Engineer: Which surface does the binder cover? The target is a response regulator receiver protein from Desulfococcus: MMSGSTSRESGVSCILVVEDNDQLRKTLCEVLAENLSGVAVVAASSCEEAVARIFRSVPDVIITDIHLPGKSGLVLTEKVKAQYPCLPVIIHTQYTLPEYREAAEALGADLFLVKGKIQLNRLCRLIGGFLD
The starting design is a 94-residue minibinder: GLIERRVSFQQTVTMPDGRVYTVDVNVRIVRDERTNRVVELDVTAIVEGTLDEKTAKYIAAKVFLTVNPNDPSLFQDESSPRRLRVVDPNGREN

Backbone model:
């Protein structure tokens, strides 16, 4: 139970995972929920779905791929930062070309992580750091 | 064979703080007509005035989104010559 005055300060943090690959999205959600205490993990498979979820309930941190159906995770990053400048946005992507990292940074991404180059336990620790 | 295409357009970039820049964008694309693979890409964004580094990088990111919205074929791999620059009307980088 996460109610009460003490629970409110240590209440459930919300992580939004934006990833269109079903297997990876499920794996990321499971790993995060299993390795971080006091978190609820919600998912979206597109920029549009992510925006709709954020509108209903603002998460404490967003992890997004760049490659999404429709508008990219770079567009999502720009949209989120325009309205919520302090909301952490972490890019987790297969793209390694410098132009992607440079665009992500300029649009306000807080971290740029390359899939397969970061161990999952380290990914969880990095995300946990944004929740504190 | 190789096919060269040149596209020019004007883009308005609005900064998060509301400042507005008119950007003239010149794109040079060379494609292998058989495979449709981009083998050369040169994007030049021309902006009047002196820009600080943060503004220039933001404009570069917005131009990048316009020319490569969700098509990795334009920025495919590191072996292909590619360039995106933000310059003044005299060609000086900001």
């Amino acid at each position: 139970m996460m109610s009460g005055s003490t629970s409110r300060e240590s209440g459930v943090s919300c992580i939004l995972v934006v990833e269109d690959n079903d297997q990876l999205r499920k794996t990321l959600c499971e790993v995060l929920a299993e390795n971080l205490s006091g978190v609820a993990v919600v998912a979206a498979s597109s920029c549009e779905e992510a925006v709709a979820r954020i509108f209903r309930s603002v998460p404490d941190v967003i992890i997004t791929d760049i490659h999404l159906p429709g508008k990219s995770g770079l567009v999502l990053t720009e949209k989120v930062k325009a309205q919520y400048p302090c909301l952490p946005v972490i890019i987790h992507t297969q793209y390694t070309l410098p132009e992607y990292r440079e665009a992500a940074e300029a649009l306000g991404a807080d971290l740029f992580l390359v899939k397969g180059k970061i161990q999952l336990n380290r990914l969880c620790r990095l995300i946990g750091g944004f929740l504190d | 064979g190789l096919i060269e295409r040149r596209v020019s357009f004007q883009q308005t970039v609005t900064m998060p703080d509301g400042r507005v820049y008119t950007v003239d964008v010149n794109v040079r694309i060379v494609r292998d007509e058989r495979t449709n693979r981009v083998v050369e890409l040169d994007v030049t964004a021309i902006v009047e005035g002196t820009l600080d580094e943060k503004t220039a990088k933001y404009i570069a990111a917005k131009v990048f989104l316009t020319v490569n919205p969700n098509d990795p074929s334009l920025f495919q791999d590191e072996s292909s010559p590619r360039r995106l620059r933000v310059v003044d009307p005299n060609g000086r980088e900001n």

Analyst: It covers a largely helical patch, where the target's Leu74, Val75, Tyr100, Ala103 and Leu107 form a hydrophobic surface flanked by acidic Glu78 and Glu99. The binder lays its first helix across this, while a loop and a strand reach toward the target's Leu97 and Glu99. All structures and outcomes here are computed, and none is measured.

Engineer: How does the candidate with A61V and F75A fare?

Analyst: It ranks far lower than the start, with no reliable binding pose. The binder's Ala61 sits against the target's Ala103 and Leu107, and its loop residue Phe75 leans on the target's Glu99. Valine may crowd the helix contact, or alanine may leave a gap under the loop; the pair cannot be separated.

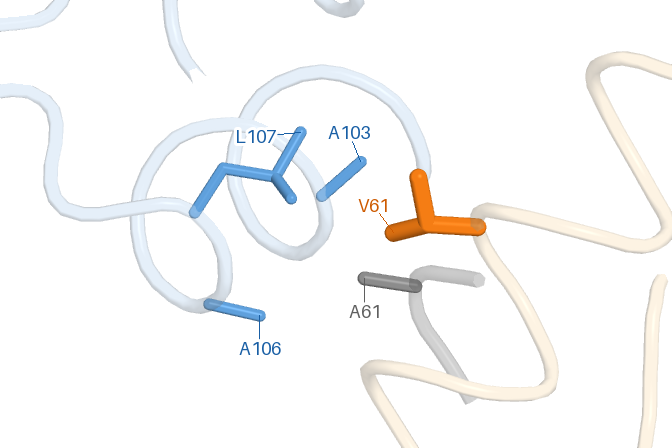
A61V near the target's Ala103, Ala106 and Leu107, with the old side chain gray, the new one orange and target residues blue. Here and below, any dashes link polar atoms that lie close in one sampled model; the text follows the consensus of the predictions, so the two can differ.

Engineer: What about Y58E?

Analyst: That mutation is predicted to be strongly deleterious, leaving the binder's placement uncertain. Tyr58, on the binder's helix, hydrogen-bonds to the target's Glu78 and rests against its Leu107. Glutamate probably gives up that hydrophobic contact while bringing like charges together.

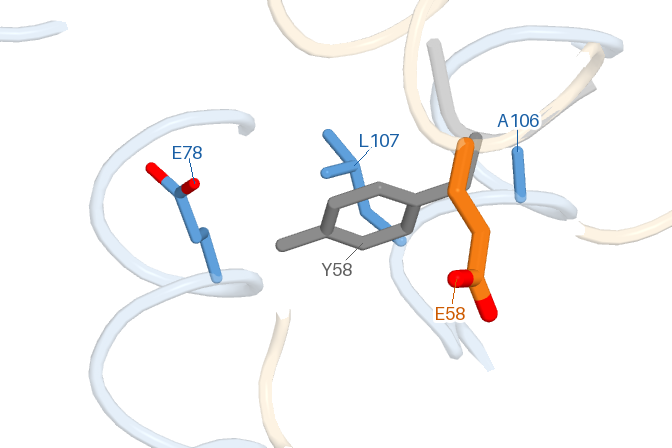
Y58E beside the target's Glu78, Ala106 and Leu107.

Engineer: And K62Y together with N70Q?

Analyst: This candidate underperforms badly in silico and has no dependable docked structure. On the binder's helix, Lys62 forms a salt bridge with the target's Glu78, and Asn70 hydrogen-bonds to the backbone of the target's Leu68 and Gly70. Tyrosine cannot supply the charge and glutamine may overreach, so either could be responsible.

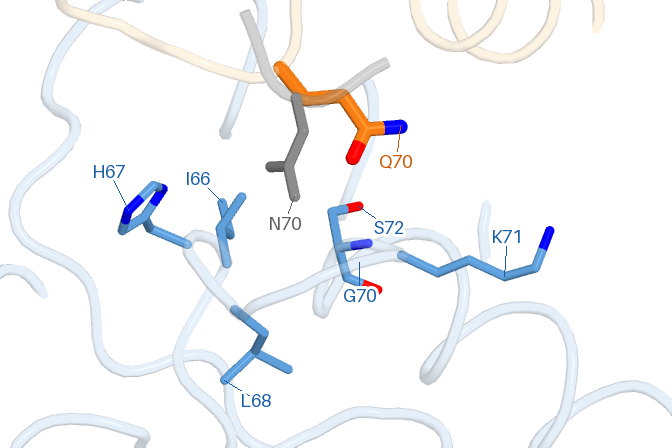
N70Q, with the variant laid onto the earlier pose, near the target's Leu68, Gly70 and Ser72.

Engineer: What happens with F75K and E78W in the binder's loop?

Analyst: The pair is computed to be very unfavorable. Lys75 gives up phenylalanine's contact with the target's Glu99 and only grazes its His67. The binder's residue 78 leaves the target's Leu97 and, as tryptophan, meets Tyr95 and Tyr100. The loop seems to settle differently, and the new aromatic contacts do not compensate.

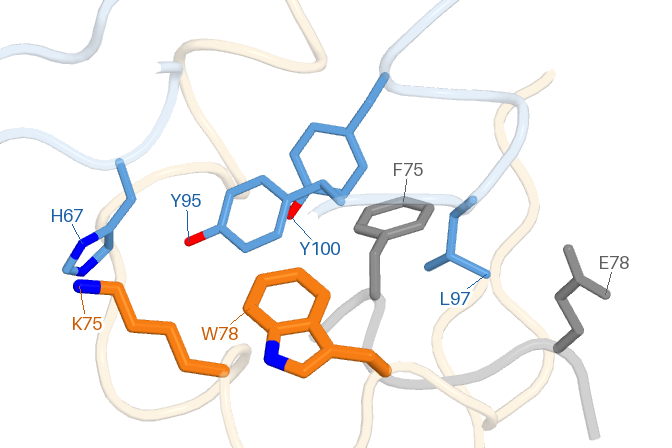
E78W and F75K, with the old binder laid onto the new pose, near the target's His67, Tyr95, Leu97 and Tyr100.

Engineer: How do L65I and S79N compare?

Analyst: They rank higher than the start, and this candidate becomes the working design. On the binder's helix, Ile65 keeps leucine's contacts with the target's Leu74 and Val75 but no longer reaches Leu107. Loop position 79 has no lasting contact before or after. The branched isoleucine may fit more neatly, but the contacts do not explain the gain.

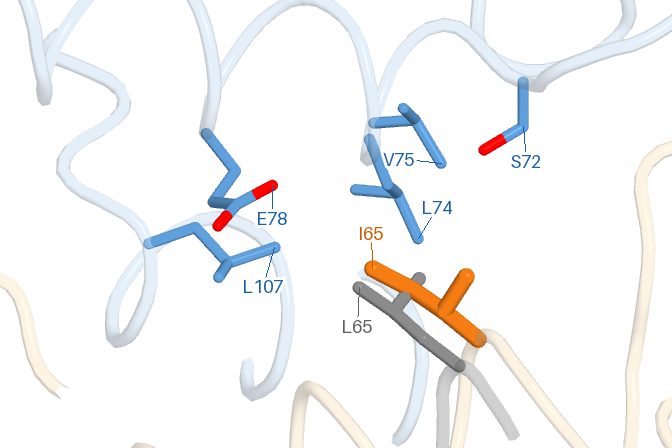
L65I among the target's Leu74, Val75 and Leu107.

Engineer: Suppose N36G comes with N79S, restoring the serine?

Analyst: The result is expected to be a weaker binder than the working design. Both are binder loop positions that make no sustained contact with the target in either form. Asn79 may have been helping, or glycine may loosen its loop.

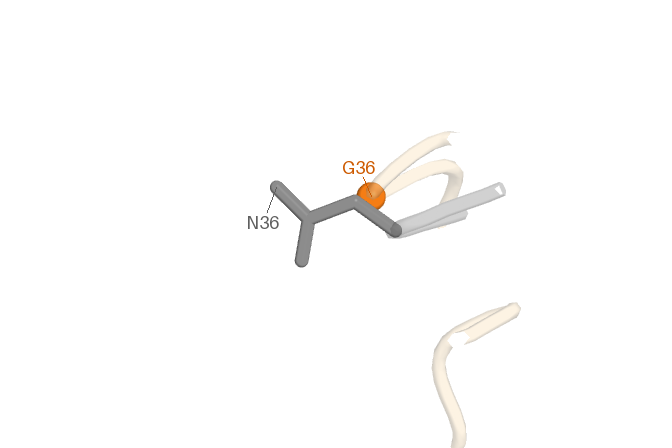
N36G, with no target residue near enough to draw.

Engineer: What does N90D do alone?

Analyst: It ranks much lower. This binder loop position stays clear of the target as either residue, so the contacts offer no explanation. The added negative charge might disturb the binder's own structure.

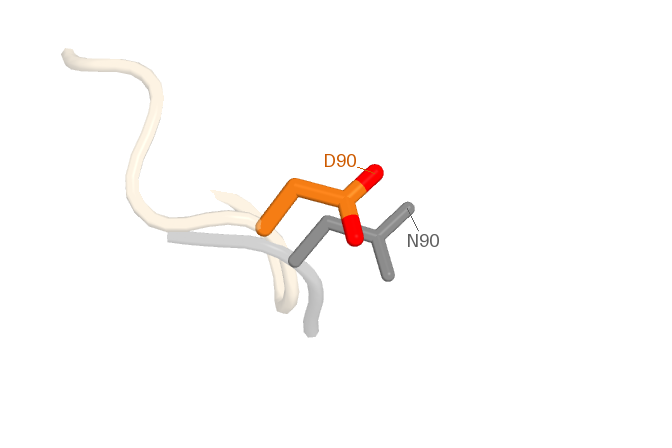
N90D, with no target residue within drawing range.

Engineer: What is the prediction for I65Y with E78P?

Analyst: Together they are predicted to be highly deleterious, and the complex cannot be placed with confidence. The binder's Ile65 nestles against the target's Leu74 and Val75, where tyrosine may be too bulky. The binder's Glu78 only brushes the target's Leu97, but proline could reshape that loop.

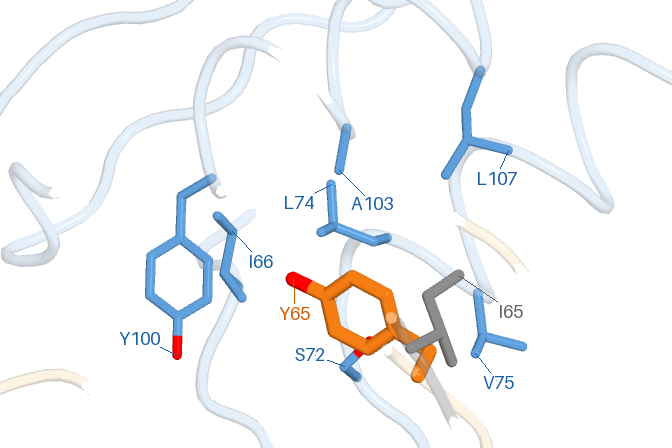
I65Y near the target's Leu74, Val75, Tyr100 and Leu107.

Engineer: And E78P with N70M?

Analyst: This candidate outperforms the working design in silico and replaces it. The binder's Pro78 now sits against the target's Leu97, and its Asn68 gains packing with the target's Tyr100. Met70 abandons asparagine's hydrogen bonds to the target backbone, and the binder's Tyr58 loses its bond to the target's Glu78. Proline may stiffen the loop while offering leucine a nonpolar partner, though neither mutation is isolated. Its acceptance here points to Tyr65 as the likelier problem in the previous candidate.

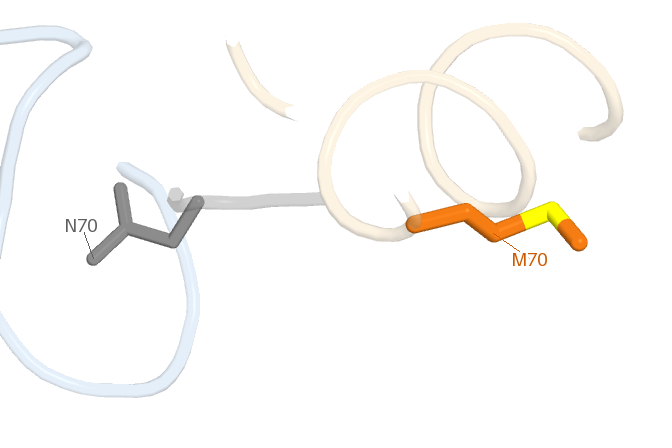
N70M, with the old binder laid onto the new pose and no target residue close enough to draw.

Engineer: Where does P69E land?

Analyst: It is predicted to be beneficial and joins the working design. Pro69, in the binder's helix, has no persistent target contact, whereas Glu69 forms a salt bridge with Lys71 in a target loop. That charge pairing is the likely reason, although removing proline could also help the helix.

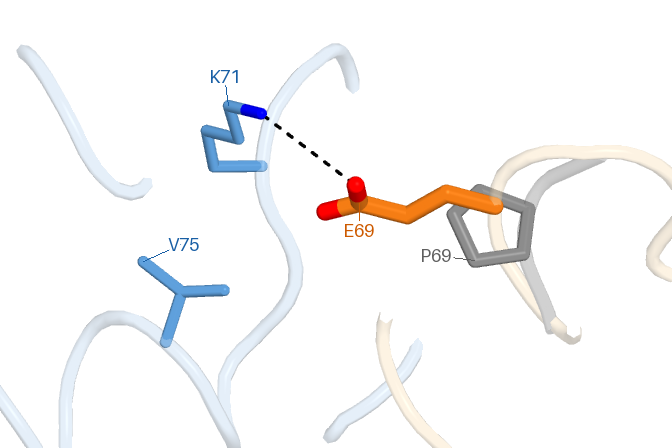
P69E next to the target's Lys71 and Val75.

Engineer: What about F64V plus N68A?

Analyst: That combination ranks lower. On the binder's helix, Phe64 spans the target's Leu74, Glu99, Tyr100 and Ala103, while valine reaches only Tyr100. Ala68 loses asparagine's hydrogen bond to that tyrosine and hardly meets it. The binder's Phe75 picks up the target's Leu97, apparently too little to offset the smaller side chains.

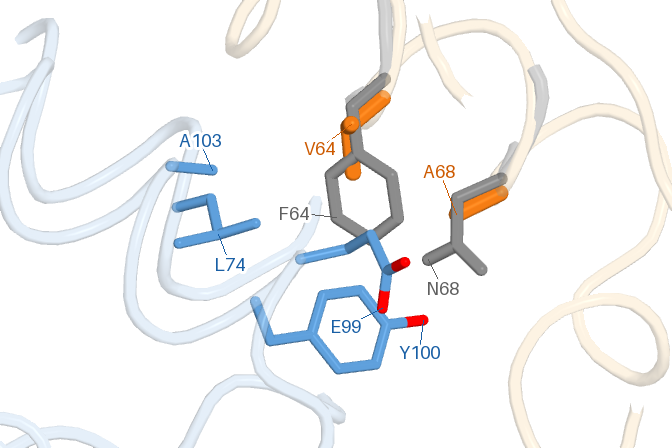
F64V and N68A near the target's Leu74, Glu99, Tyr100 and Ala103.

Engineer: How does F75Q fare?

Analyst: It is expected to be a far weaker binder. In the working design, Phe75 lies against the target's Glu99 and Tyr100; glutamine instead hydrogen-bonds to the target's His67. The binder's Pro78 and Asn79 find new contacts, but its Phe64 loses the target's Leu74 and Ala103, and its Asn68 loses the bond to Tyr100. The ring at 75 seems to help keep the helix seated.

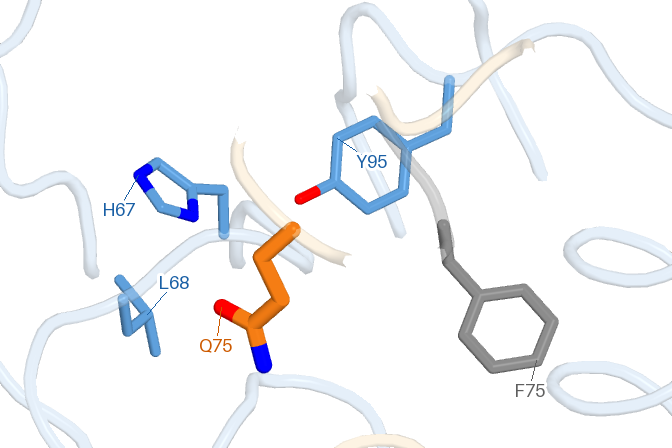
F75Q, with the old binder laid onto the new pose, near the target's His67, Leu68 and Tyr95.

Engineer: What about F64M?

Analyst: It underperforms by a wide margin in silico. Methionine retains the target's Glu99 and Tyr100 but misses Leu74 and Ala103, and the binder's Asn68 loses its packing with Tyr100. A flexible chain probably covers this surface less well than a flat ring.

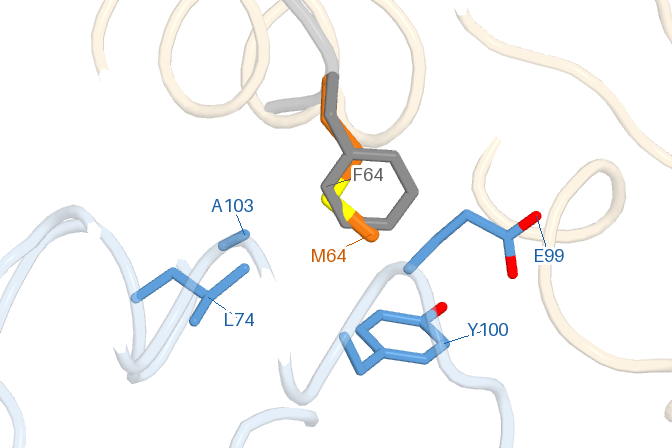
F64M among the target's Leu74, Glu99, Tyr100 and Ala103.

Engineer: And F64L?

Analyst: Leucine is computed to be strongly unfavorable. Of phenylalanine's partners it keeps only the target's Tyr100. The binder's Asn68 lets go of that tyrosine and its Phe75 leaves Glu99, despite new contacts with the target's Lys71 and Tyr95 elsewhere. Hydrophobicity alone appears insufficient.

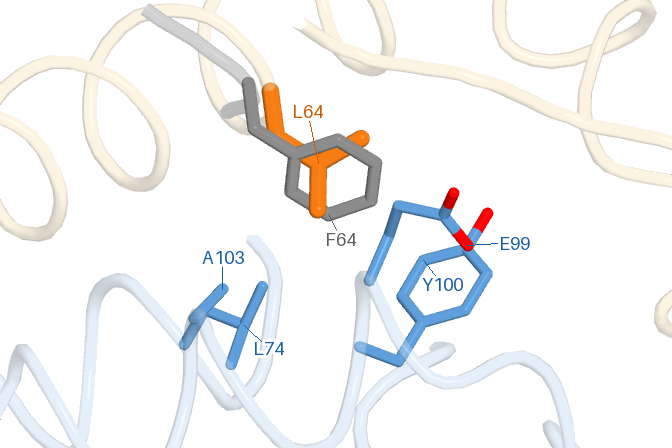
F64L beside the target's Leu74, Glu99, Tyr100 and Ala103.

Engineer: What does K62Q with F64Y give?

Analyst: A candidate that ranks far lower, without a trustworthy pose. Neutral Gln62 cannot form the salt bridge to the target's Glu78, and Tyr64 may push a hydroxyl into the nonpolar space by the target's Leu74 and Ala103. Either could account for the drop.

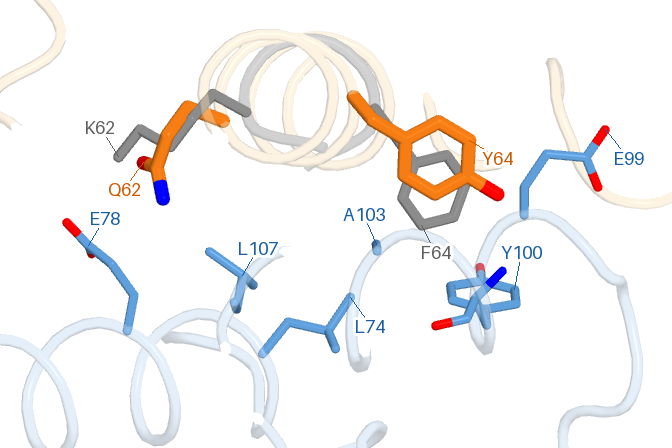
F64Y and K62Q near the target's Leu74, Glu78, Tyr100 and Ala103.

Engineer: And F64K?

Analyst: It is predicted to be severely deleterious, with no convincing arrangement of the complex. Although the target's Glu99 is nearby, lysine would likely lose the ring's broad contact and bury a charge on a mostly hydrophobic surface.

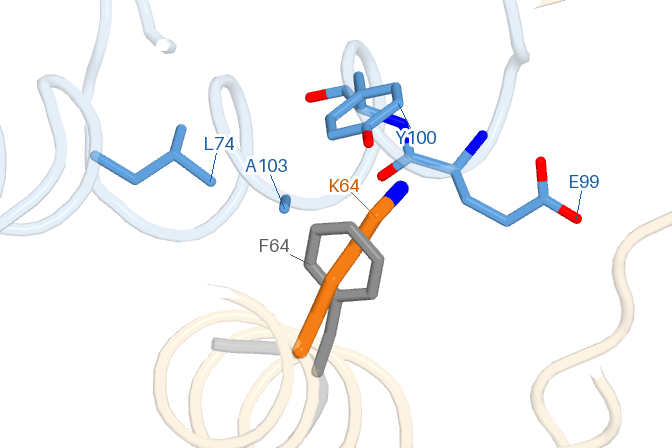
F64K near the target's Leu74, Glu99, Tyr100 and Ala103.

Engineer: Which design is best overall?

Analyst: The working design carrying L65I, P69E, N70M, E78P and S79N. It ranks far higher than the start, with a confidently predicted interface: GLIERRVSFQQTVTMPDGRVYTVDVNVRIVRDERTNRVVELDVTAIVEGTLDEKTAKYIAAKVFITVNEMDPSLFQDPNSPRRLRVVDPNGREN

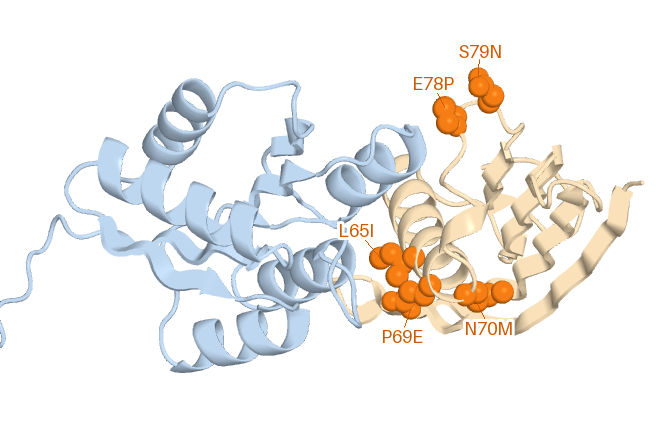
The whole final complex, with the target pale blue, the binder pale orange and side chains that differ from the start as orange spheres.

Engineer: What does this target want from a binder?

Analyst: The predictions favor a hydrophobic center on the binder's helix: Phe64 across the target's Leu74, Tyr100 and Ala103, Ile65 against Leu74 and Val75, and small Ala61 facing Ala103 and Leu107. In the binder's loop, they favor Phe75 against the target's Glu99 and Tyr100, and accept Pro78.

Around that center, the final model pairs the binder's Tyr58 and Lys62 with the target's Glu78, Asn68 with the target's Tyr100, Glu69 with the target's Lys71, and Arg82 with the target's Glu99. Single mutations support binder positions 58, 64, 69 and 75 most directly; the evidence for 61, 62, 65 and 68 comes from pairs, and Arg82 is never varied.

The predictions disfavor replacing either phenylalanine, placing an acid at binder position 58, and probably adding bulk at 61 or 65. They also disfavor aspartate at 90, so a position away from the interface cannot be assumed safe to change.